# Nanobody mutations against an Omnitrophica thioredoxin

The target was thioredoxin from an Omnitrophica bacterium, a member of a family of small proteins that reduce disulfide bonds. The site of interest spanned several surface loops and the neighbouring parts of helices and strands.

Target sequence: MEKKLTGENFETEVIDSQTPVLVDFWAPWCGPCKMISPYIEELAKEYEGRLKVCKLSVDDAPEIATKYTIMSIPALMIFKEGKVMEKRAGAIGKSELEKFIRPYVA

Starting nanobody (VHH) sequence: QVQLQESGGGLVQPGGSLRLSCIASGRIFSLYAMGWFRQVPGKERTFVSGITLSDGRTYYVNSVKGRFTISRDRAKNTVYLQMNSLKPEDTAVYYCAADDIEENQVYWGQGTQVTVSS

Folding the sequences together gives this model.
């Protein structure tokens, strides 16, 4: 299950995480975001314990989206040890999503 | 390198309109998105609007939805921000930004001042 991010929990859930974190930047008005959501949920189950999967609404936490210069959604970011390791924007298929996350999980 | 040149700022009365332009040049073929941010002195830069260059999908912060329109001219590598029904709260320096996902690099313009005052 994806963890909901806010300005209050972002540091604890993402920056301080002991496991790699996938952050899904989205919004309720974003149709393409909804198209990739099932793929993210499937991969969250597959990589449970090896990848933390979080979501952040750009409407609810615009200051975080601005900090990471998110200017289009959907956007995905991989964090490891508090650092951004990879960024991918645009709607992608499950195969491409798995290729995006696989190098960063053991 | 990518260079961004903004234009179109100025002084306008409340309710007025301005159109900002941002021309991108240099190694632009790997740009994924372009957009606009704005900054009031003493505060952090905030997102205004963006456009995905591959499919033209647009995005707006809630405070400008229905008033601002981002668009592009592919032939000129230019992104526009049409700002209608301007309010004093829209007063800021507006920065063009471009996201180069392959280089993991965001490029910024120098900014253009927009002032909305009665």
């Amino acid at each position: 299950m994806e963890k909901k991010l806010t300005g209050e929990n972002f540091e604890t859930e993402v920056i301080d995480s002991q496991t790699p974190v996938l952050v899904d930047f989205w919004a309720p008005w974003c149709g393409p975001c909804k198209m990739i959501s099932p793929y993210i949920e499937e991969l969250a189950k597959e990589y449970e314990g090896r990848l933390k999967v979080c979501k952040l609404s750009v409407d609810d936490a615009p200051e975080i989206a601005t900090k990471y210069t998110i200017m289009s959604i959907p956007a995905l970011m991989i964090f490891k040890e508090g650092k951004v390791m990879e960024k991918r924007a645009g709607a992608i298929g499950k195969s491409e999503l798995e290729k995006f996350i696989r190098p960063y999980v053991a | 390198q990518v260079q961004l040149q903004e234009s179109g700022g100025g002084l306008v009365q409340p309710g007025g309109s301005l159109r900002l332009s941002c021309i991108a040049s240099g190694r632009i073929f790997s740009l994924y998105a372009m957009g606009w941010f704005r900054q009031v002195p003493g505060k952090e830069r905030t997102f205004v609007s963006g456009i995905t260059l591959s499919d033209g999908r647009t995005y707006y912060v809630n405070s400008v939805k229905g008033r601002f329109t981002i668009s592009r001219d592919r032939a000129k590598n230019t992104v526009y921000l049409q700002m209608n029904s301007l309010k004093p709260e829209d007063t800021a320096v507006y920065y063009c930004a471009a996201d180069d996902i392959e280089e993991n690099q965001v490029y910024w313009g120098q900014g253009t001042q927009v002032t909305v005052s009665s």

Every structure and every effect on binding came from computational prediction, and none was measured. Residues are numbered sequentially along each chain, without an antibody numbering scheme. Each mutant was made from the best design so far and compared with it. The starting nanobody could not be placed reliably on the target.

## Leucine in place of Ile101

Leucine in place of Ile101, in CDR3, left predicted affinity about the same. Neither version had a dependable binding mode, so there were no contacts to compare for these two similar hydrophobic side chains. The starting design was kept.

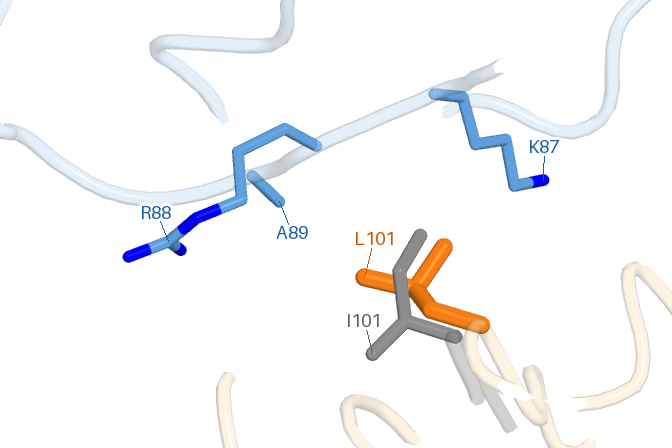
Leucine (orange) in place of Ile101 (gray), with target residues Lys87, Arg88 and Ala89 in blue. The close-ups each come from a single predicted structure, whose polar contacts are dashed; a bond that most other predictions lack is treated as absent in the text.

## Glycine in place of Tyr32, arginine in place of Tyr59, isoleucine in place of Val106

Predicted affinity was higher with these three mutations, one in each CDR, and the mutant became the best design so far. The nanobody now took a defined position. Its Arg59, in CDR2, lay against target Val58 and hydrogen-bonded to the backbone of target Ile70. Ile106, in CDR3, rested on target Thr69, while Gly32, in CDR1, made no consistent contact. This mutant alone could not show which mutation mattered.

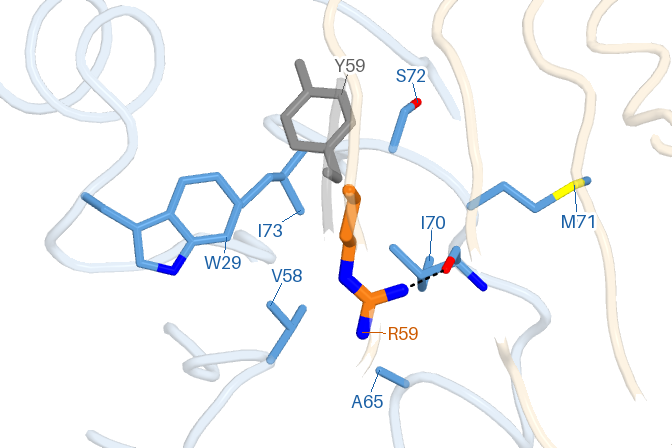
Arginine in place of Tyr59, with target residues including Trp29, Val58 and Ile70.

## Glutamine in place of Thr52, asparagine in place of both Ala97 and Ile106

This triple mutant had lower predicted affinity and was dropped. Beforehand, the nanobody's Thr52, in CDR2, had hydrogen-bonded to target Ser72, while Ala97 and Ile106, in CDR3, sat against target Met71 and Thr69 respectively. Afterwards the binding mode was uncertain. Putting polar amides at two nonpolar contacts may have been costly, but the three effects were not separated.

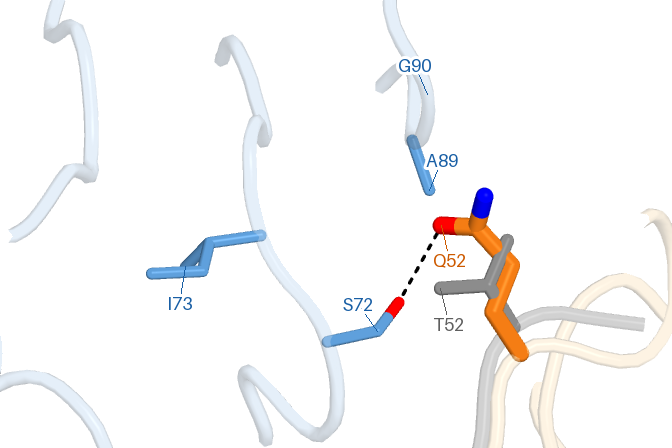
Glutamine in place of Thr52, with target Ser72, Ile73, Ala89 and Gly90.

## Tyrosine in place of Arg59

Restoring tyrosine in place of Arg59 lowered predicted affinity, so arginine stayed. Without its contacts to target Val58 and Ile70, the nanobody again lacked a reliable placement. This single reversal showed that Arg59 contributed to the earlier gain. Arginine probably suited the spot because its flexible stem can lie on a nonpolar surface while its tip donates hydrogen bonds to backbone oxygen.

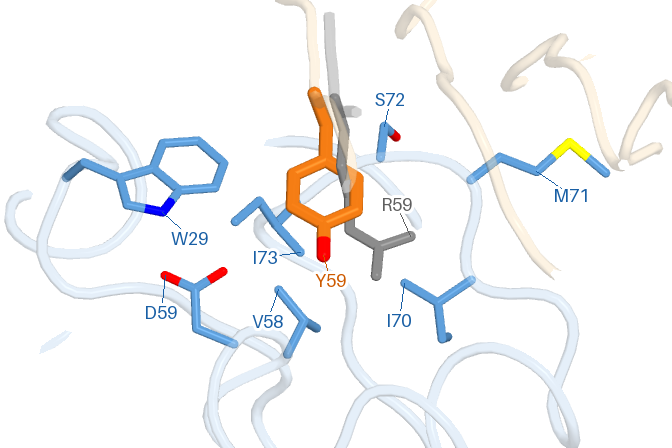
Tyrosine in place of Arg59, with target residues including Trp29, Val58 and Ile70.

## Valine in place of Ile51

Valine in place of Ile51, in CDR2, made no appreciable difference to predicted affinity and was not adopted. Isoleucine had only grazed target Met71 and Ser72, and valine grazed Met71 alone. The lost methylene group apparently mattered little at so marginal a contact.

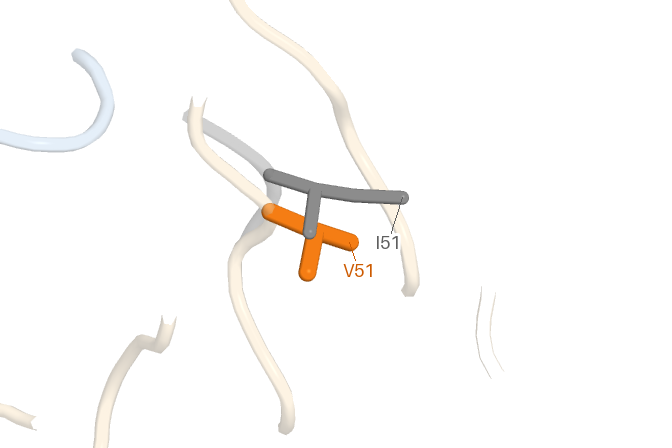
Valine in place of Ile51, with no target residue close enough to be drawn.

## Alanine in place of Gly50, serine in place of Thr52

With this pair of CDR2 mutations, predicted affinity stayed roughly level, and neither was retained. Ala50 brushed target Met71, as glycine had. Ser52 lost threonine's hydrogen bond to target Ser72, which bonded to the nanobody's Asp99 instead. Asp99 gave up its salt bridge to target Lys87, and the nanobody's Phe47 and Arg59 lost their packing on target Met71 and Val58 respectively. The contacts did not explain why these losses cost so little.

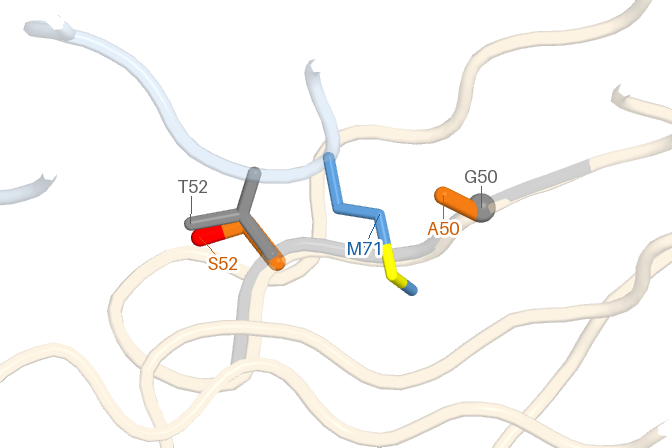
Serine in place of Thr52 and alanine in place of Gly50, with target Met71 and the old binder laid onto the new pose.

## Glutamine in place of Thr52

On its own, glutamine in place of Thr52 gave higher predicted affinity and was carried forward. It preserved the hydrogen bond to target Ser72 and also packed against that residue, probably thanks to its longer reach. The earlier triple mutant's decline therefore pointed to one or both asparagines, at nanobody positions 97 and 106.

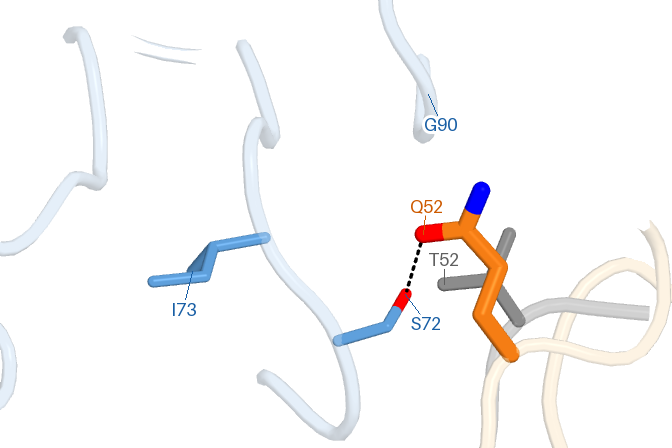
Glutamine in place of Thr52, with target Ser72, Ile73 and Gly90.

## Glycine in place of Asp99

Predicted affinity was far lower with glycine in place of Asp99, in CDR3, and the mutation was rejected. Aspartate had formed a salt bridge with target Lys87, whereas the mutant had no well-defined position. Glycine removed the negative charge and may also have loosened the loop.

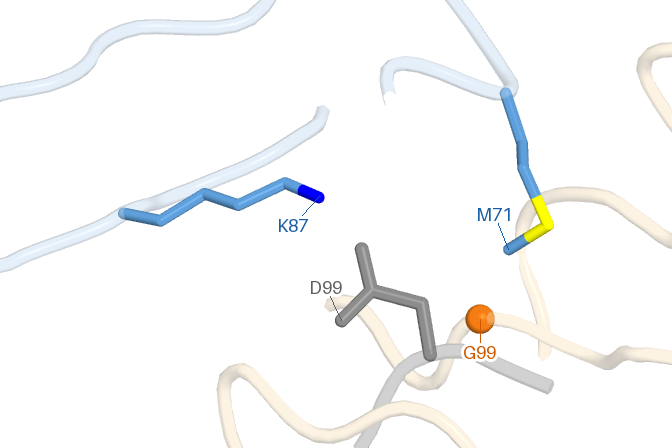
Glycine in place of Asp99, with target Met71 and Lys87.

## Leucine in place of Asn104

Leucine in place of Asn104, in CDR3, brought much higher predicted affinity, making this the best design so far. Asparagine had only skimmed target Met85, Glu86 and Lys87, but leucine packed against all three. The nanobody's Ala33 also gained contact with target Met71. Even a charged strand offers nonpolar surface along the stems of its side chains, and leucine probably covered this better than a polar amide did.

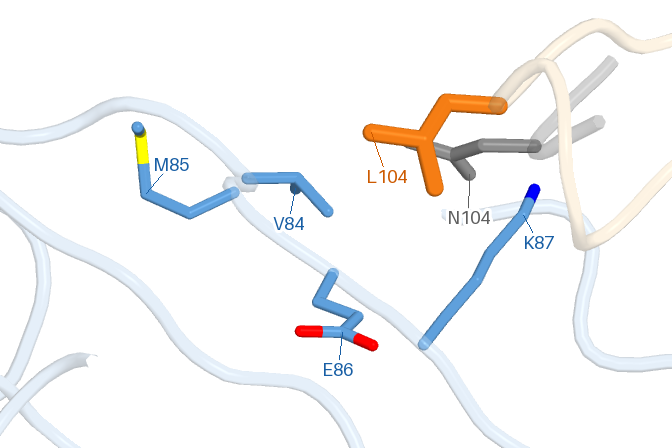
Leucine in place of Asn104, with target Val84, Met85, Glu86 and Lys87.

## Serine in place of Gly35, asparagine in place of Arg59, isoleucine in place of Leu104

Together these mutations sharply lowered predicted affinity, and they were discarded. Gly35, in CDR1, had lightly touched target Met71. Arg59 had engaged target Trp29, Val58 and the Ile70 backbone, and Leu104 had covered target Met85 through Lys87. The mutant gave no trustworthy complex, and any of the three changes could have been responsible.

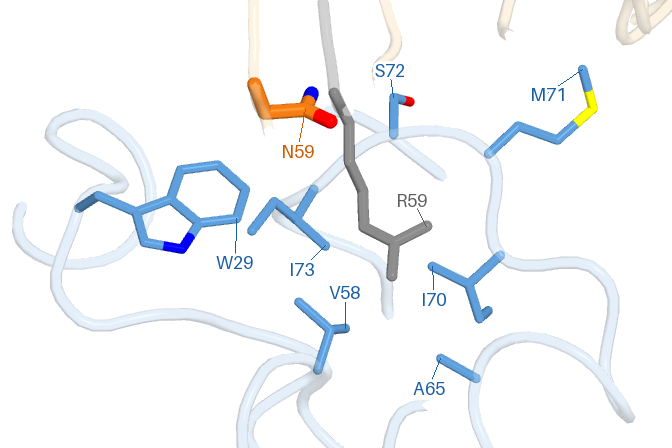
Asparagine in place of Arg59, with target residues including Trp29, Val58 and Ile70.

## Leucine in place of Ile101 in a new background

Tried again, leucine in place of Ile101 left predicted affinity essentially unchanged, and isoleucine remained. Both side chains leaned on target Lys87, suggesting that this contact was indifferent to where the side chain branched.

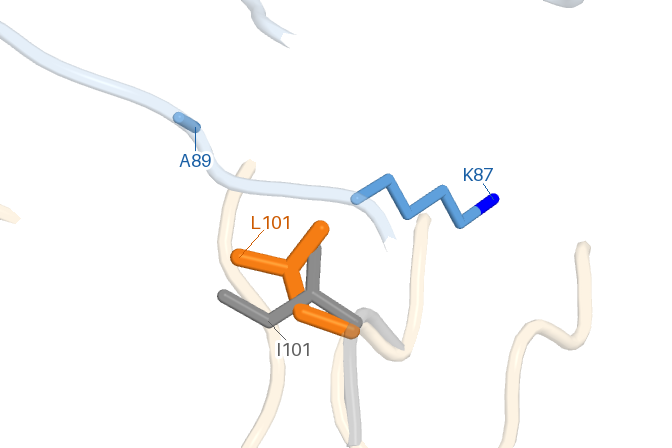
Leucine in place of Ile101, with target Lys87 and Ala89.

## Tryptophan in place of Ala33

The mutant with tryptophan in place of Ala33, in CDR1, had far lower predicted affinity and was set aside. Alanine had fitted against target Met71, but with tryptophan no reliable arrangement emerged. The indole ring was probably too large for a space that suited a methyl group.

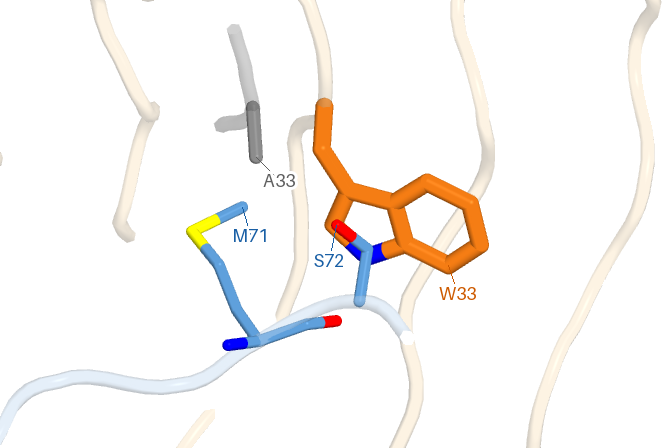
Tryptophan in place of Ala33, with target Met71 and Ser72.

## Asparagine in place of Arg57, glutamate in place of Arg59

Replacing both CDR2 arginines made predicted affinity much lower, so both were kept. This mutant still had a defined position. Arg57 had rested on target Pro32, whereas Asn57 hydrogen-bonded to the backbone of target Ile73. Glu59 lay against target Trp29 and Ser72 but lacked arginine's contacts with Val58 and the Ile70 backbone. The nanobody's Ala33 also lost its packing on target Met71. A carboxylate cannot donate a hydrogen bond to backbone oxygen, which may explain part of the decline, although neither mutation was tested alone.

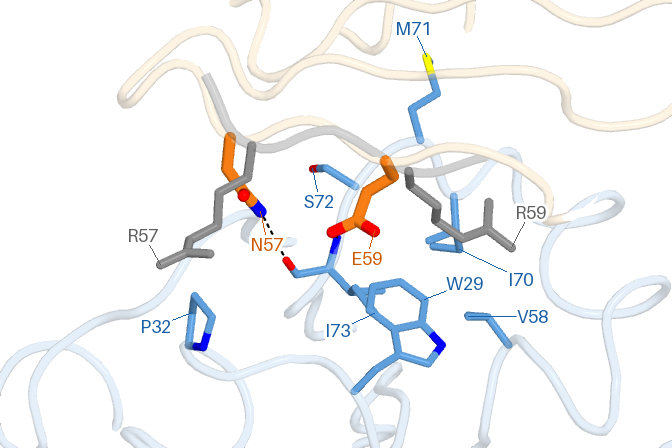
Glutamate in place of Arg59 and asparagine in place of Arg57, with target residues including Trp29, Pro32, Ile70 and Ile73.

## Glutamate in place of Gly50

Glutamate in place of Gly50 led to far lower predicted affinity and was not kept. Glycine had just reached target Met71, and the mutant could not be positioned with confidence. Alanine had been tolerated here alongside Ser52, so the likely problem was a longer, charged side chain beside the hydrophobic methionine.

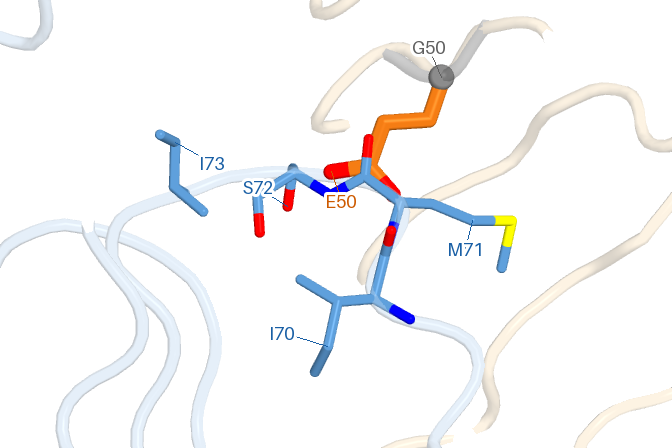
Glutamate in place of Gly50, laid onto the earlier design's pose, with target Ile70, Met71, Ser72 and Ile73.

## Proline in place of Asp99

Predicted affinity fell steeply with proline in place of Asp99, and aspartate was retained. Proline could not form the salt bridge to target Lys87, and the binding mode became uncertain. Both flexible glycine and rigid proline had now fared poorly, which suggested that the carboxylate mattered, though either could also have distorted CDR3.

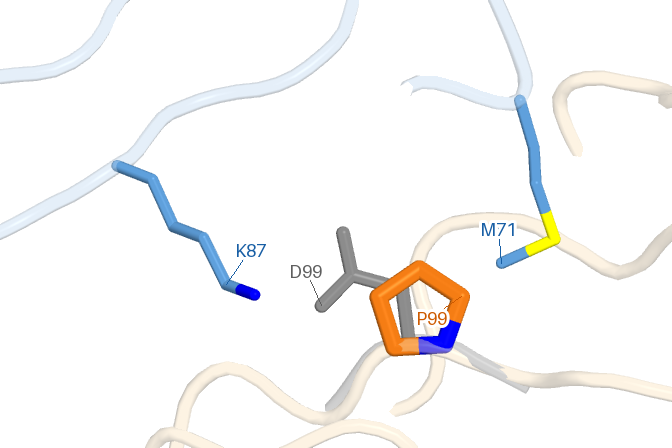
Proline in place of Asp99, laid onto the earlier design's pose, with target Met71 and Lys87.

## Serine in place of Gly35

By itself, serine in place of Gly35 gave much lower predicted affinity and was rejected. Glycine's contact with target Met71 had been slight, yet the mutant had no dependable placement. There may have been no room for even a small polar side chain. This mutation could have accounted for the decline of the triple mutant that contained it, leaving the effects of Asn59 and Ile104 unknown.

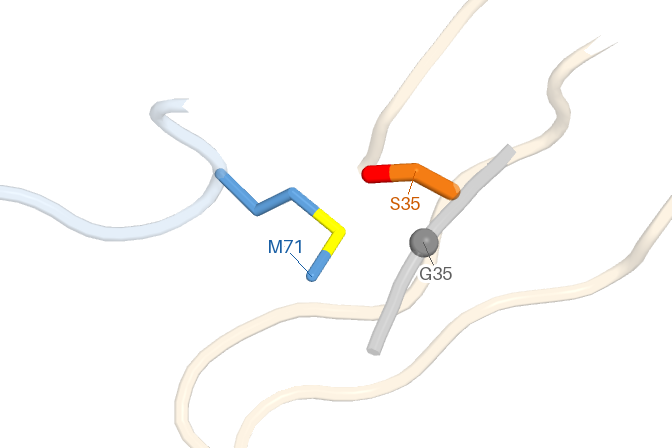
Serine in place of Gly35, with target Met71.

## Asparagine in place of Gln52, arginine in place of Glu102

This double mutant had higher predicted affinity, and both mutations were adopted. Gln52 had packed against target Ser72 and hydrogen-bonded to it and to the Gly90 backbone. The shorter Asn52 only grazed target Ser72, Ala89 and Gly90, and the nanobody's Ala33 lost its packing on target Met71. At CDR3 position 102, neither glutamate nor arginine made a persistent contact. The contacts did not explain the gain, and neither mutation could be credited alone.

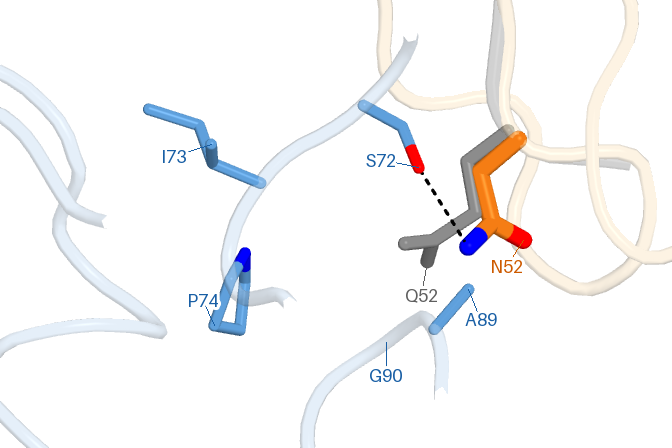
Asparagine in place of Gln52, with target residues including Ser72, Ala89 and Gly90.

## The resulting design and what the target favored

That double mutant was the best design overall, with far higher predicted affinity than the start and a confidently modelled interface. It differed from the starting nanobody at Gly32, Asn52, Arg59, Arg102, Leu104 and Ile106.

Final nanobody sequence: QVQLQESGGGLVQPGGSLRLSCIASGRIFSLGAMGWFRQVPGKERTFVSGINLSDGRTRYVNSVKGRFTISRDRAKNTVYLQMNSLKPEDTAVYYCAADDIRELQIYWGQGTQVTVSS

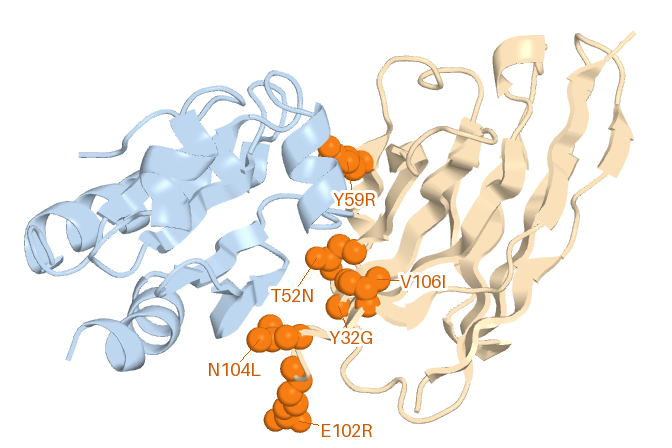
The whole final complex, with the target in pale blue, the nanobody in pale orange and side chains that differ from the start as orange spheres.

The predictions favored a close, largely nonpolar fit around target Met71, supplied by the nanobody's Ala97 and framework residues Phe37 and Phe47. Next to it, Phe37, Ile106 and Trp108 covered target Thr69.

In CDR2, they favored arginine at position 59, which hydrogen-bonded to the target's Ile70 backbone and lay against Val58, Met71, Ser72 and Ile73, while the nanobody's Arg57 met target Pro32. An amide side chain suited position 52, though its hydrogen bonds appeared dispensable. In CDR3, the preferences were aspartate at 99 to pair with target Lys87 and leucine at 104 to cover the target strand from Val84 to Lys87. Isoleucine and leucine served about equally at 101.

The predictions argued against replacing the nanobody's Arg59 or Asp99, and against putting asparagine at 97 and 106 together. They also favored keeping the nanobody small where it faced target Met71, avoiding bulk at position 33, a long charged side chain at 50, and even serine at 35.